Reshaping a minibinder against an NlpC/P60 domain protein

A single tyrosine is the only aromatic residue in the binding site studied here, on an NlpC/P60 domain-containing protein from an Actinomycetes bacterium. It sits on a helix among hydrophobic and charged neighbors, near a patch of strands and loops. All structures were modelled, and each effect came from comparing computed interfaces, with nothing measured.

Target sequence: MATRQQEVDKALTLRRQIKSTYEQLQRKLVTAQGVAQTHGTGRDGKAALAWGMKFVGSGANYDGLCLGFVDDAYAPPGGRMPTAIAQWYRTKSAGVAHPKNRNPPVGAQVFWWSGNPAKHVAIYAGGGMVLTTGAEGGRVGLVTMEHLDGYGPYLGWADAYYG

Starting minibinder: QSIYLSKKDLKDLLKFAEKNLKKLEKDPGKFTYRDFLLAVAEFIKFKNFADDYFDNYKPDPEIVELIEKINNVFSKIAKLYQQ

Co-folded model of the target and the binder:
Amino acid sequence: MATRQQEVDKALTLRRQIKSTYEQLQRKLVTAQGVAQTHGTGRDGKAALAWGMKFVGSGANYDGLCLGFVDDAYAPPGGRMPTAIAQWYRTKSAGVAHPKNRNPPVGAQVFWWSGNPAKHVAIYAGGGMVLTTGAEGGRVGLVTMEHLDGYGPYLGWADAYYG
Amino acid sequence: QSIYLSKKDLKDLLKFAEKNLKKLEKDPGKFTYRDFLLAVAEFIKFKNFADDYFDNYKPDPEIVELIEKINNVFSKIAKLYQQ
Repeated sequence: MATRQQEVDKALTLRRQIKSTYEQLQRKLVTAQGVAQTHGTGRDGKAALAWGMKFVGSGANYDGLCLGFVDDAYAPPGGRMPTAIAQWYRTKSAGVAHPKNRNPPVGAQVFWWSGNPAKHVAIYAGGGMVLTTGAEGGRVGLVTMEHLDGYGPYLGWADAYYG
Repeated sequence: QSIYLSKKDLKDLLKFAEKNLKKLEKDPGKFTYRDFLLAVAEFIKFKNFADDYFDNYKPDPEIVELIEKINNVFSKIAKLYQQ
């Protein structure tokens, strides 16, 4: 029969082991393709994706705030747009958008003409997967690009451009 | 904040992790980046649960054992995944 001290020691050991496993997995999270360029961001595409992945299965406070989540991931010092669709138009004006191209690099911003007036944006995670708000139970999650096609027409992908 | 994982959820996650480890061991070339990405996502949800569990619940020996087994499998995946 375990003592209270033995239970505390076991929990501390397991938490340390889990943290070590997490760090190893994160270091090995690599792209199958090149990483998207970023412009005027605090984090590059790989760092932005890594930041956003912390919210998988959580982040319900970002439900309905898809660009807000994406902006926080790239941590730009300024230049945030009011809506996903405004960000899409800005990337087109800046010459860093790739309309209708379905082969984004990791860390790209990917856009859909959803039913929401603001439209939708997510971060490309590789392997046909995107990191998005409003996934499982309104939480941040990984879904296929095909899953988001159910929201509305795919617009394209772009560099994370903030000026 | 984090989702709660029942004993059934933990048993299912252990099976998921073991399936991925077997795939990686049997044919590393067929274990894709997408496979790895999905495994990492499941591990992150598990880690958040485990941290919350140890902060807020009295340890159930069966749950602690499942947590330990799950982490051991993911640790092996982490070590082997370099192609």

The binder's second helix lay across the target, from Arg15 past Tyr22 to Met129, with its third helix alongside. Each candidate carried two swaps and was compared with the parent, the best design up to that point.

The first candidate paired L37A with D55L. On the second helix, binder Leu37 had nestled among target Met53, Ala125, Met129 and Leu142, while Asp55 formed a salt bridge with target Arg15. The pair was predicted to be severely damaging. Alanine reached only Met129, and leucine rested against Arg15 with no charge to offer. Either loss could have contributed.

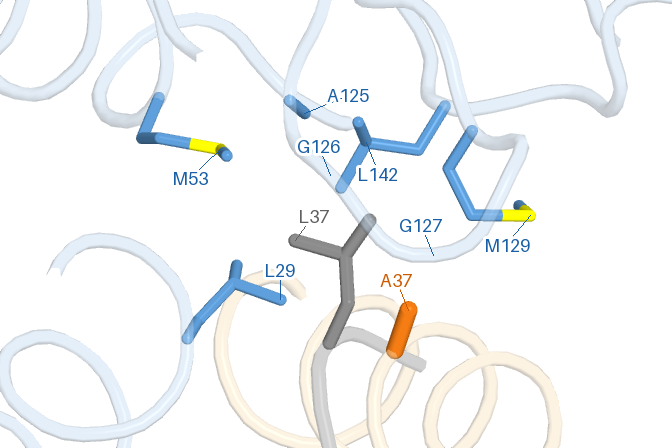
L37A near target Met53, Ala125, Met129 and Leu142, with the old side chain in gray, the new one in orange and target residues in blue. Only one of the repeated predictions is pictured each time, with dashes for its possible hydrogen bonds; the text goes by what most predictions agree on, which may be fewer bonds.

Next came K45Y and A50E on the same helix. Binder Lys45 had touched target Val56 and Gly57 and paired with Glu136, while Ala50 grazed Ile18. Predicted binding diminished sharply. The model could not place this candidate reliably, so any cause, such as the lost salt bridge or a charge beside hydrophobic Ile18, remained conjecture.

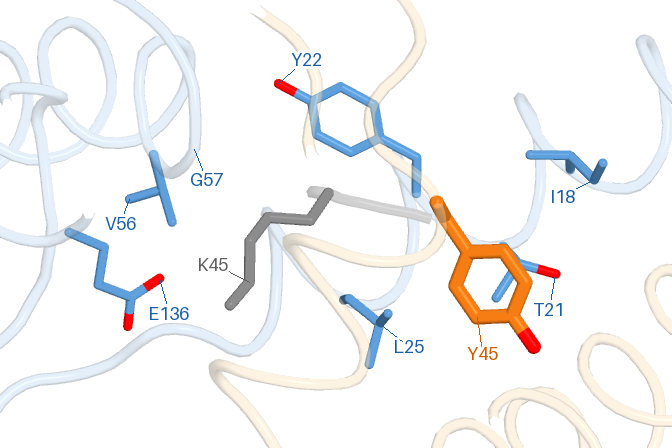
K45Y laid onto the parent's pose, with target Val56, Gly57 and Glu136.

L38M and E68Q altered binder Leu38, which brushed target Met129, and the third helix's Glu68, which met target Lys10 in a salt bridge and leaned on Leu14. These swaps were predicted to be tolerated, with little change. Methionine stayed at the fringe, while glutamine kept Leu14 and hydrogen-bonded to target Gln17. The salt bridge seemed replaceable.

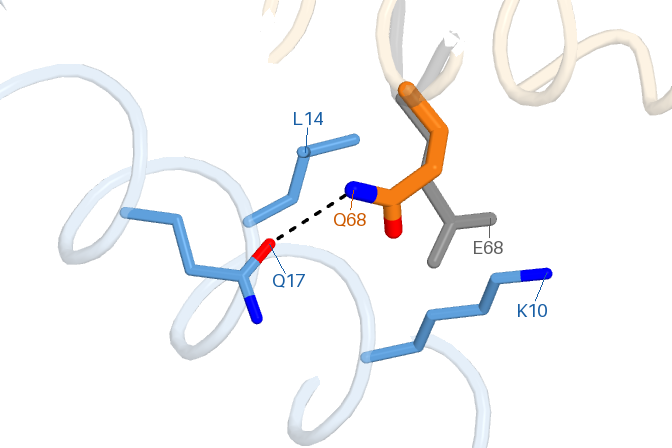
E68Q with target Lys10, Leu14 and Gln17.

L37A was then combined with Q82K, involving the binder leucine in the Met53 and Met129 patch and a tail glutamine that skimmed target Lys28. The model predicted diminished binding. Lys82 remained marginal, Ala37 touched only target Gly127, and binder Tyr33 lost its hydrogen bond to target Ala125. Two setbacks sharing L37A suggested that alanine underfilled the patch, though it was never tested alone.

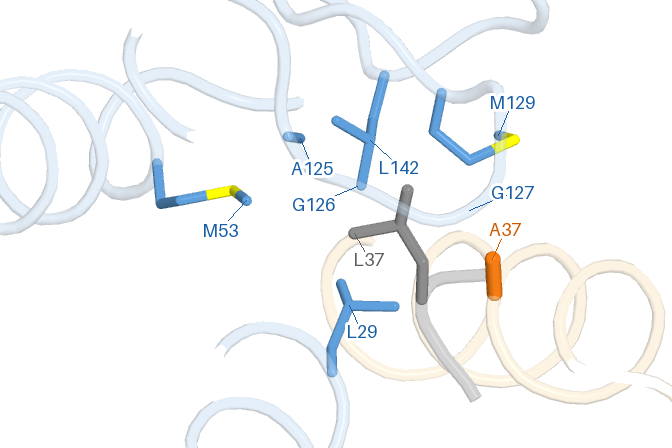
L37A among target Met53, Gly127, Met129 and Leu142.

Another candidate carried D51I and F74M. Binder Asp51 had formed a salt bridge with target Arg15, and Phe74, on the third helix, lay just within reach of Thr21 and Leu25. Predicted binding was essentially unchanged. Ile51 hydrogen-bonded to Arg15 through its backbone, and Met74 settled against Leu25. Binder Asp55 may have sufficed to balance the arginine's charge.

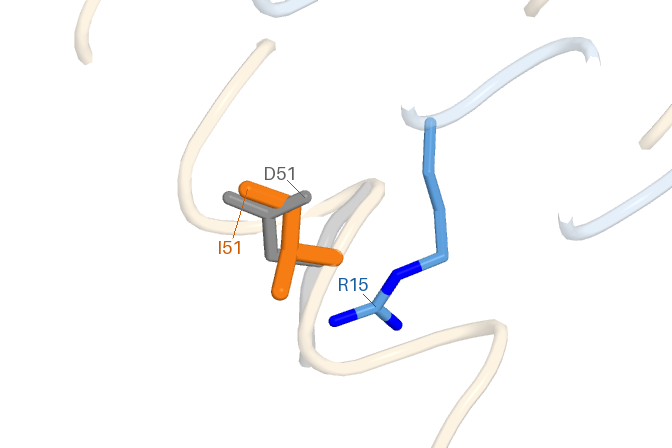
D51I beside target Arg15.

R34Q and L80I replaced binder Arg34, which lay against target Gly127 and Met129, and Leu80, which grazed Lys28. Together they were predicted to be damaging. Gln34 kept Met129 and hydrogen-bonded to the Gly127 backbone, while Ile80 stayed peripheral. These contacts did not explain the decline.

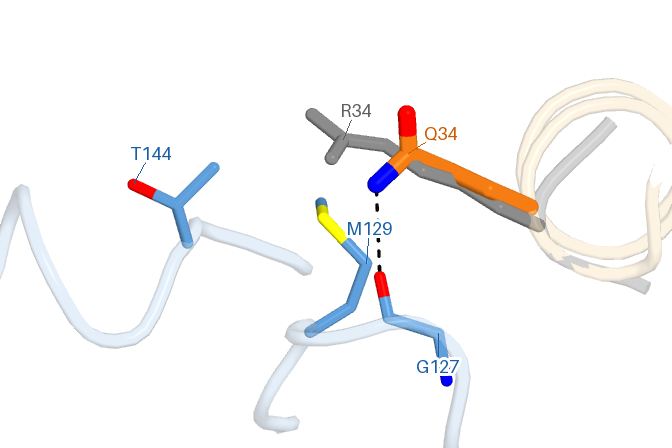
R34Q with target Gly127, Met129 and Thr144.

F36N came with A41S. Binder Phe36 had covered target Leu25, Lys28 and Leu29, whereas Ala41 only approached Met53, Val56 and Leu142. The prediction was that both together were tolerated, without a clear gain or loss. Asn36 made only faint contact, but Ser41 reached Leu142 and binder Leu37 exchanged Met53 for Leu29. This rearrangement may have offset the missing ring.

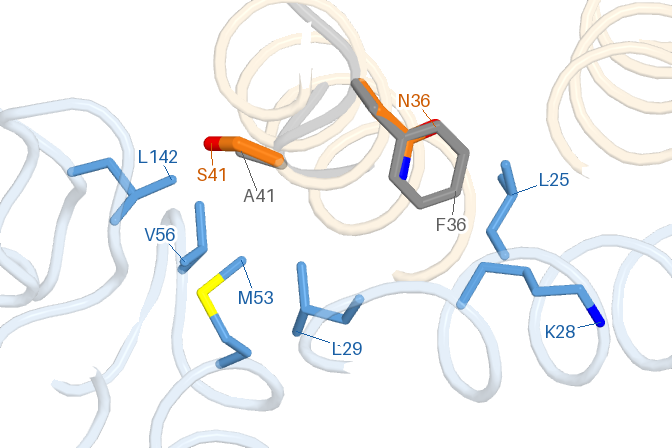
F36N and A41S with target Leu25, Lys28, Leu29, Met53, Val56 and Leu142.

The next swaps were I44S and P59Q. Midway along the second helix, binder Ile44 had pressed on target Tyr22, Met53 and Lys54, while Pro59, in a loop, had no lasting contact. This candidate was predicted to boost binding and became the parent. Ser44 kept Tyr22 and hydrogen-bonded to the backbone of Met53 and Lys54, and binder Val40 gained Met53. Gln59 only brushed target Glu7 and Ala11. A small hydroxyl side chain plausibly suited the exposed backbone better than isoleucine, although neither swap was isolated.

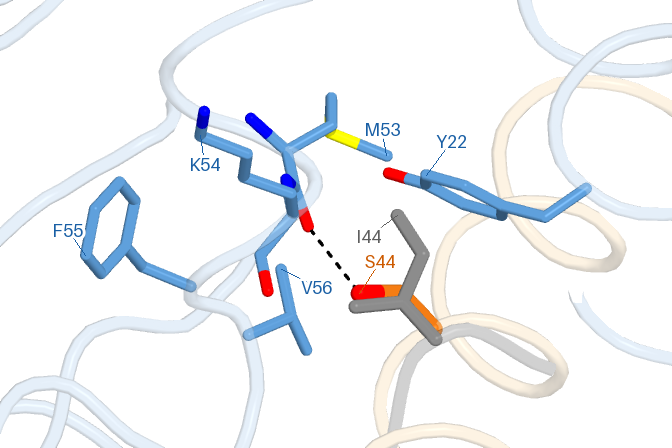
I44S with target Tyr22, Met53, Lys54 and Val56.

On this new parent, I3P and F43Y were tried. Near the binder's N-terminus, Ile3 had touched target Gly57, Glu136 and Arg139, sharing a backbone hydrogen bond with Gly57. Phe43 lay over target Ile18, Thr21, Tyr22 and Leu25. The swaps were predicted to diminish binding. Tyr43 retained those partners and added a hydrogen bond to the Ile18 backbone, but Pro3 lost its hold and binder Gln1 released Arg139. Proline, which lacks a backbone NH, may have loosened the terminus, or the new hydroxyl may have been costly to bury.

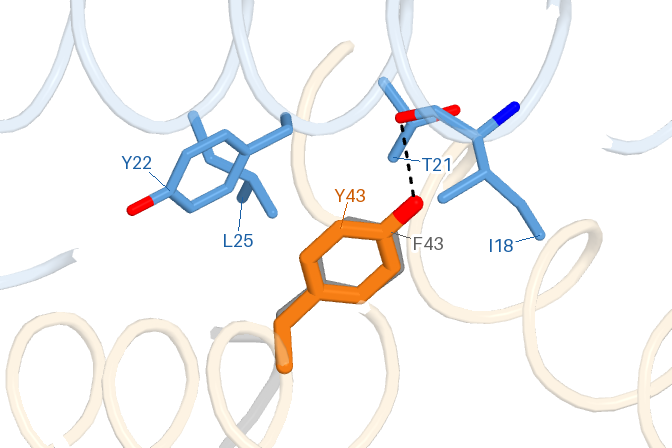
F43Y with target Ile18, Thr21, Tyr22 and Leu25.

Y33I was paired with N71T. At the head of the second helix, binder Tyr33 had contacted target Leu29, Ala32, Ala125 and Gly126 and hydrogen-bonded to the Ala125 backbone. Asn71, on the third helix, touched target Ile18 and hydrogen-bonded to Thr21. The predicted damage was large. Ile33 merely skimmed Gly127, and Thr71 met Gln17 and Ile18 without the bond to Thr21. Isoleucine probably lacked both the reach and the polar tip for this spot, though N71T may have shared the blame.

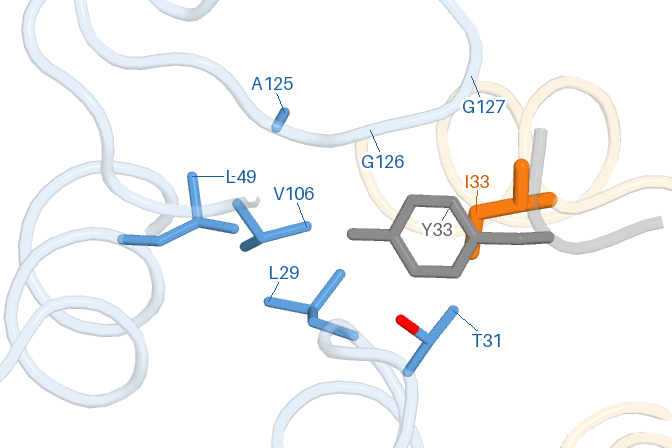
Y33I with target Leu29, Ala125, Gly126 and Gly127.

Y33R and N48P followed, replacing that same binder tyrosine by target Ala125 and also Asn48, which hydrogen-bonded to the backbone of target Lys54 and Val56 and touched Ser58. The combination was predicted to be advantageous and was carried forward as the parent. Arg33 hydrogen-bonded to the backbone of target Lys28, Leu29 and Ala125 while lying against Leu29 and Gly126. Pro48 had no stable partner, but binder Leu38, Val40 and Ala41 gained hydrophobic contacts. Arginine's length and multiple donors likely let it bridge separate stretches of backbone, though proline might also have helped by reshaping the helix.

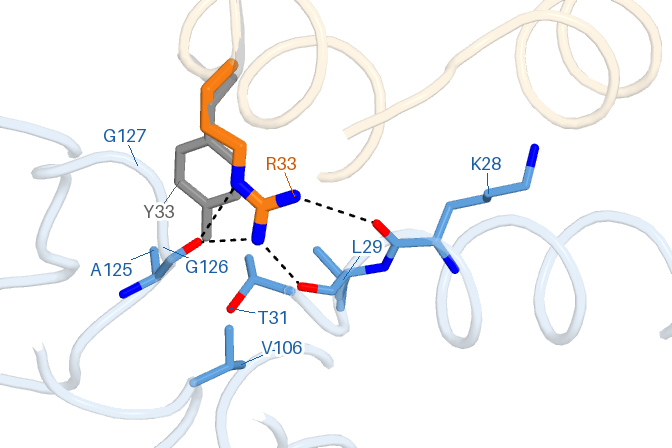
Y33R with target Lys28, Leu29, Ala125 and Gly126, the old binder laid onto the new pose.

R33Q and K45Q then changed the bridging arginine and binder Lys45, which now rested on target Lys54 and hydrogen-bonded to the Val56 backbone. Binding was predicted to fall steeply. Gln33 touched only target Gly127, and Gln45 scarcely reached Val56. Both glutamines were perhaps too short to keep the backbone hydrogen bonds.

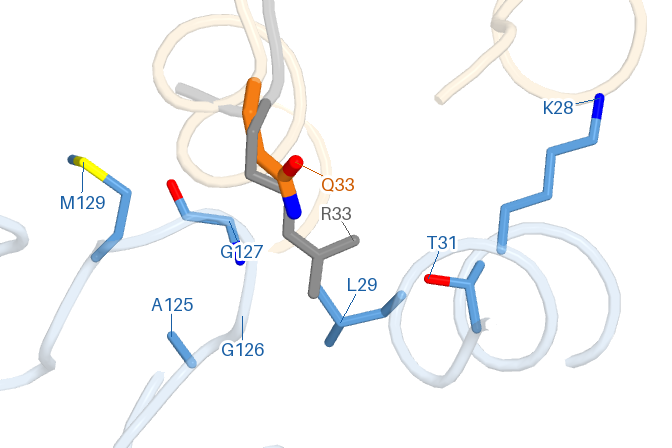
R33Q with target Lys28, Leu29, Ala125 and Gly127.

R33Q was also tried with A50G, again replacing the arginine between target Leu29 and Ala125, along with the binder alanine that grazed Ile18. This too was predicted to be highly damaging. The pose shifted, Gln33 hydrogen-bonded to the target Gly127 backbone instead, and Gly50 only brushed Arg15. The repeated drop pointed toward the loss of Arg33, although glycine could also have weakened the helix.

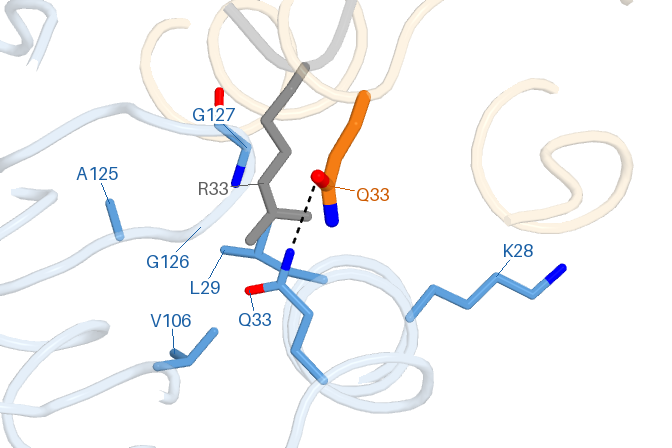
R33Q near target Lys28, Leu29, Ala125, Gly126 and Gly127.

L37F and F74L altered binder Leu37, still among target Met53, Ala125, Met129 and Leu142, and Phe74, at the edge of Thr21 and Leu25. A large loss of binding was predicted. Phe37 added target Leu29 and Gly126 to its partners, but binder Arg33 lost Ala125 and Gly126, while Leu74 stayed marginal. The ring probably crowded the arginine out. With the alanine results, this suggested a patch sized for leucine.

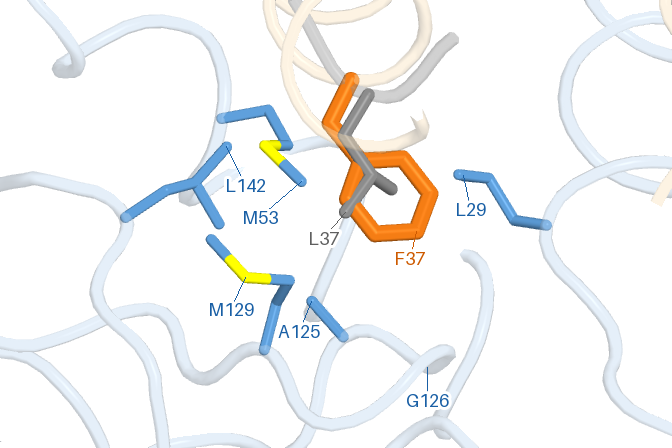
L37F with target Leu29, Met53, Ala125, Gly126, Met129 and Leu142.

E68W and A78F both fell on the third helix. Binder Glu68 had engaged target Lys10 and Leu14, while Ala78 touched Gln24 and Leu25 and hydrogen-bonded to Lys28 through its backbone. They were predicted to be tolerated, leaving binding about level. Trp68 kept only Leu14, and Phe78 extended to Thr21, but binder Arg33 lost its bond to Lys28 and Phe36 left Leu25. Gains and losses may have cancelled, and the parent was retained.

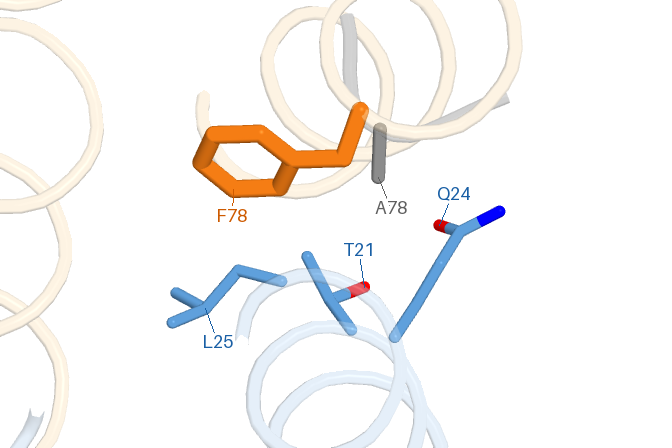
A78F with target Thr21, Gln24 and Leu25.

The best design overall carried Y33R, I44S, N48P and P59Q. It had a confidently modelled interface and was predicted to bind far better than the start.

Final minibinder: QSIYLSKKDLKDLLKFAEKNLKKLEKDPGKFTRRDFLLAVAEFSKFKPFADDYFDNYKQDPEIVELIEKINNVFSKIAKLYQQ

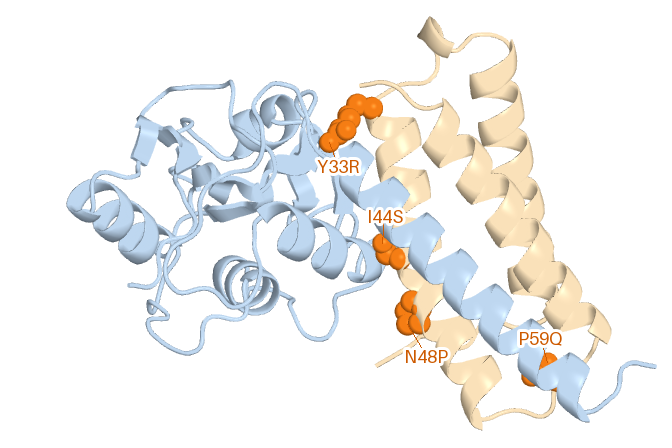
The final complex, with the target in pale blue, the binder in pale orange and the side chains that differ from the start as orange spheres.

For this target, the predictions favored hydrophobic packing combined with hydrogen bonds to exposed backbone, though paired swaps left each individual preference an inference. Binder position 33 called for a long side chain with a donor that reached target Ala125, with arginine in the best design, tyrosine serviceable, and isoleucine and glutamine to be avoided. Position 37 suited leucine against target Met53, Met129 and Leu142, rather than smaller alanine or bulkier phenylalanine. At position 44, small polar serine was favored beside target Met53 and Lys54.

The favored designs also kept binder Phe43 over target Ile18 and Tyr22, along with Arg34, Lys45, Ala50, Asp55 and Asn71, since every candidate that altered one of these had poorer predicted binding. Binder positions 36, 38, 41, 51, 68 and 78 appeared more forgiving. Extra bulk brought no predicted benefit where it cost Arg33 a hydrogen bond to the target's backbone.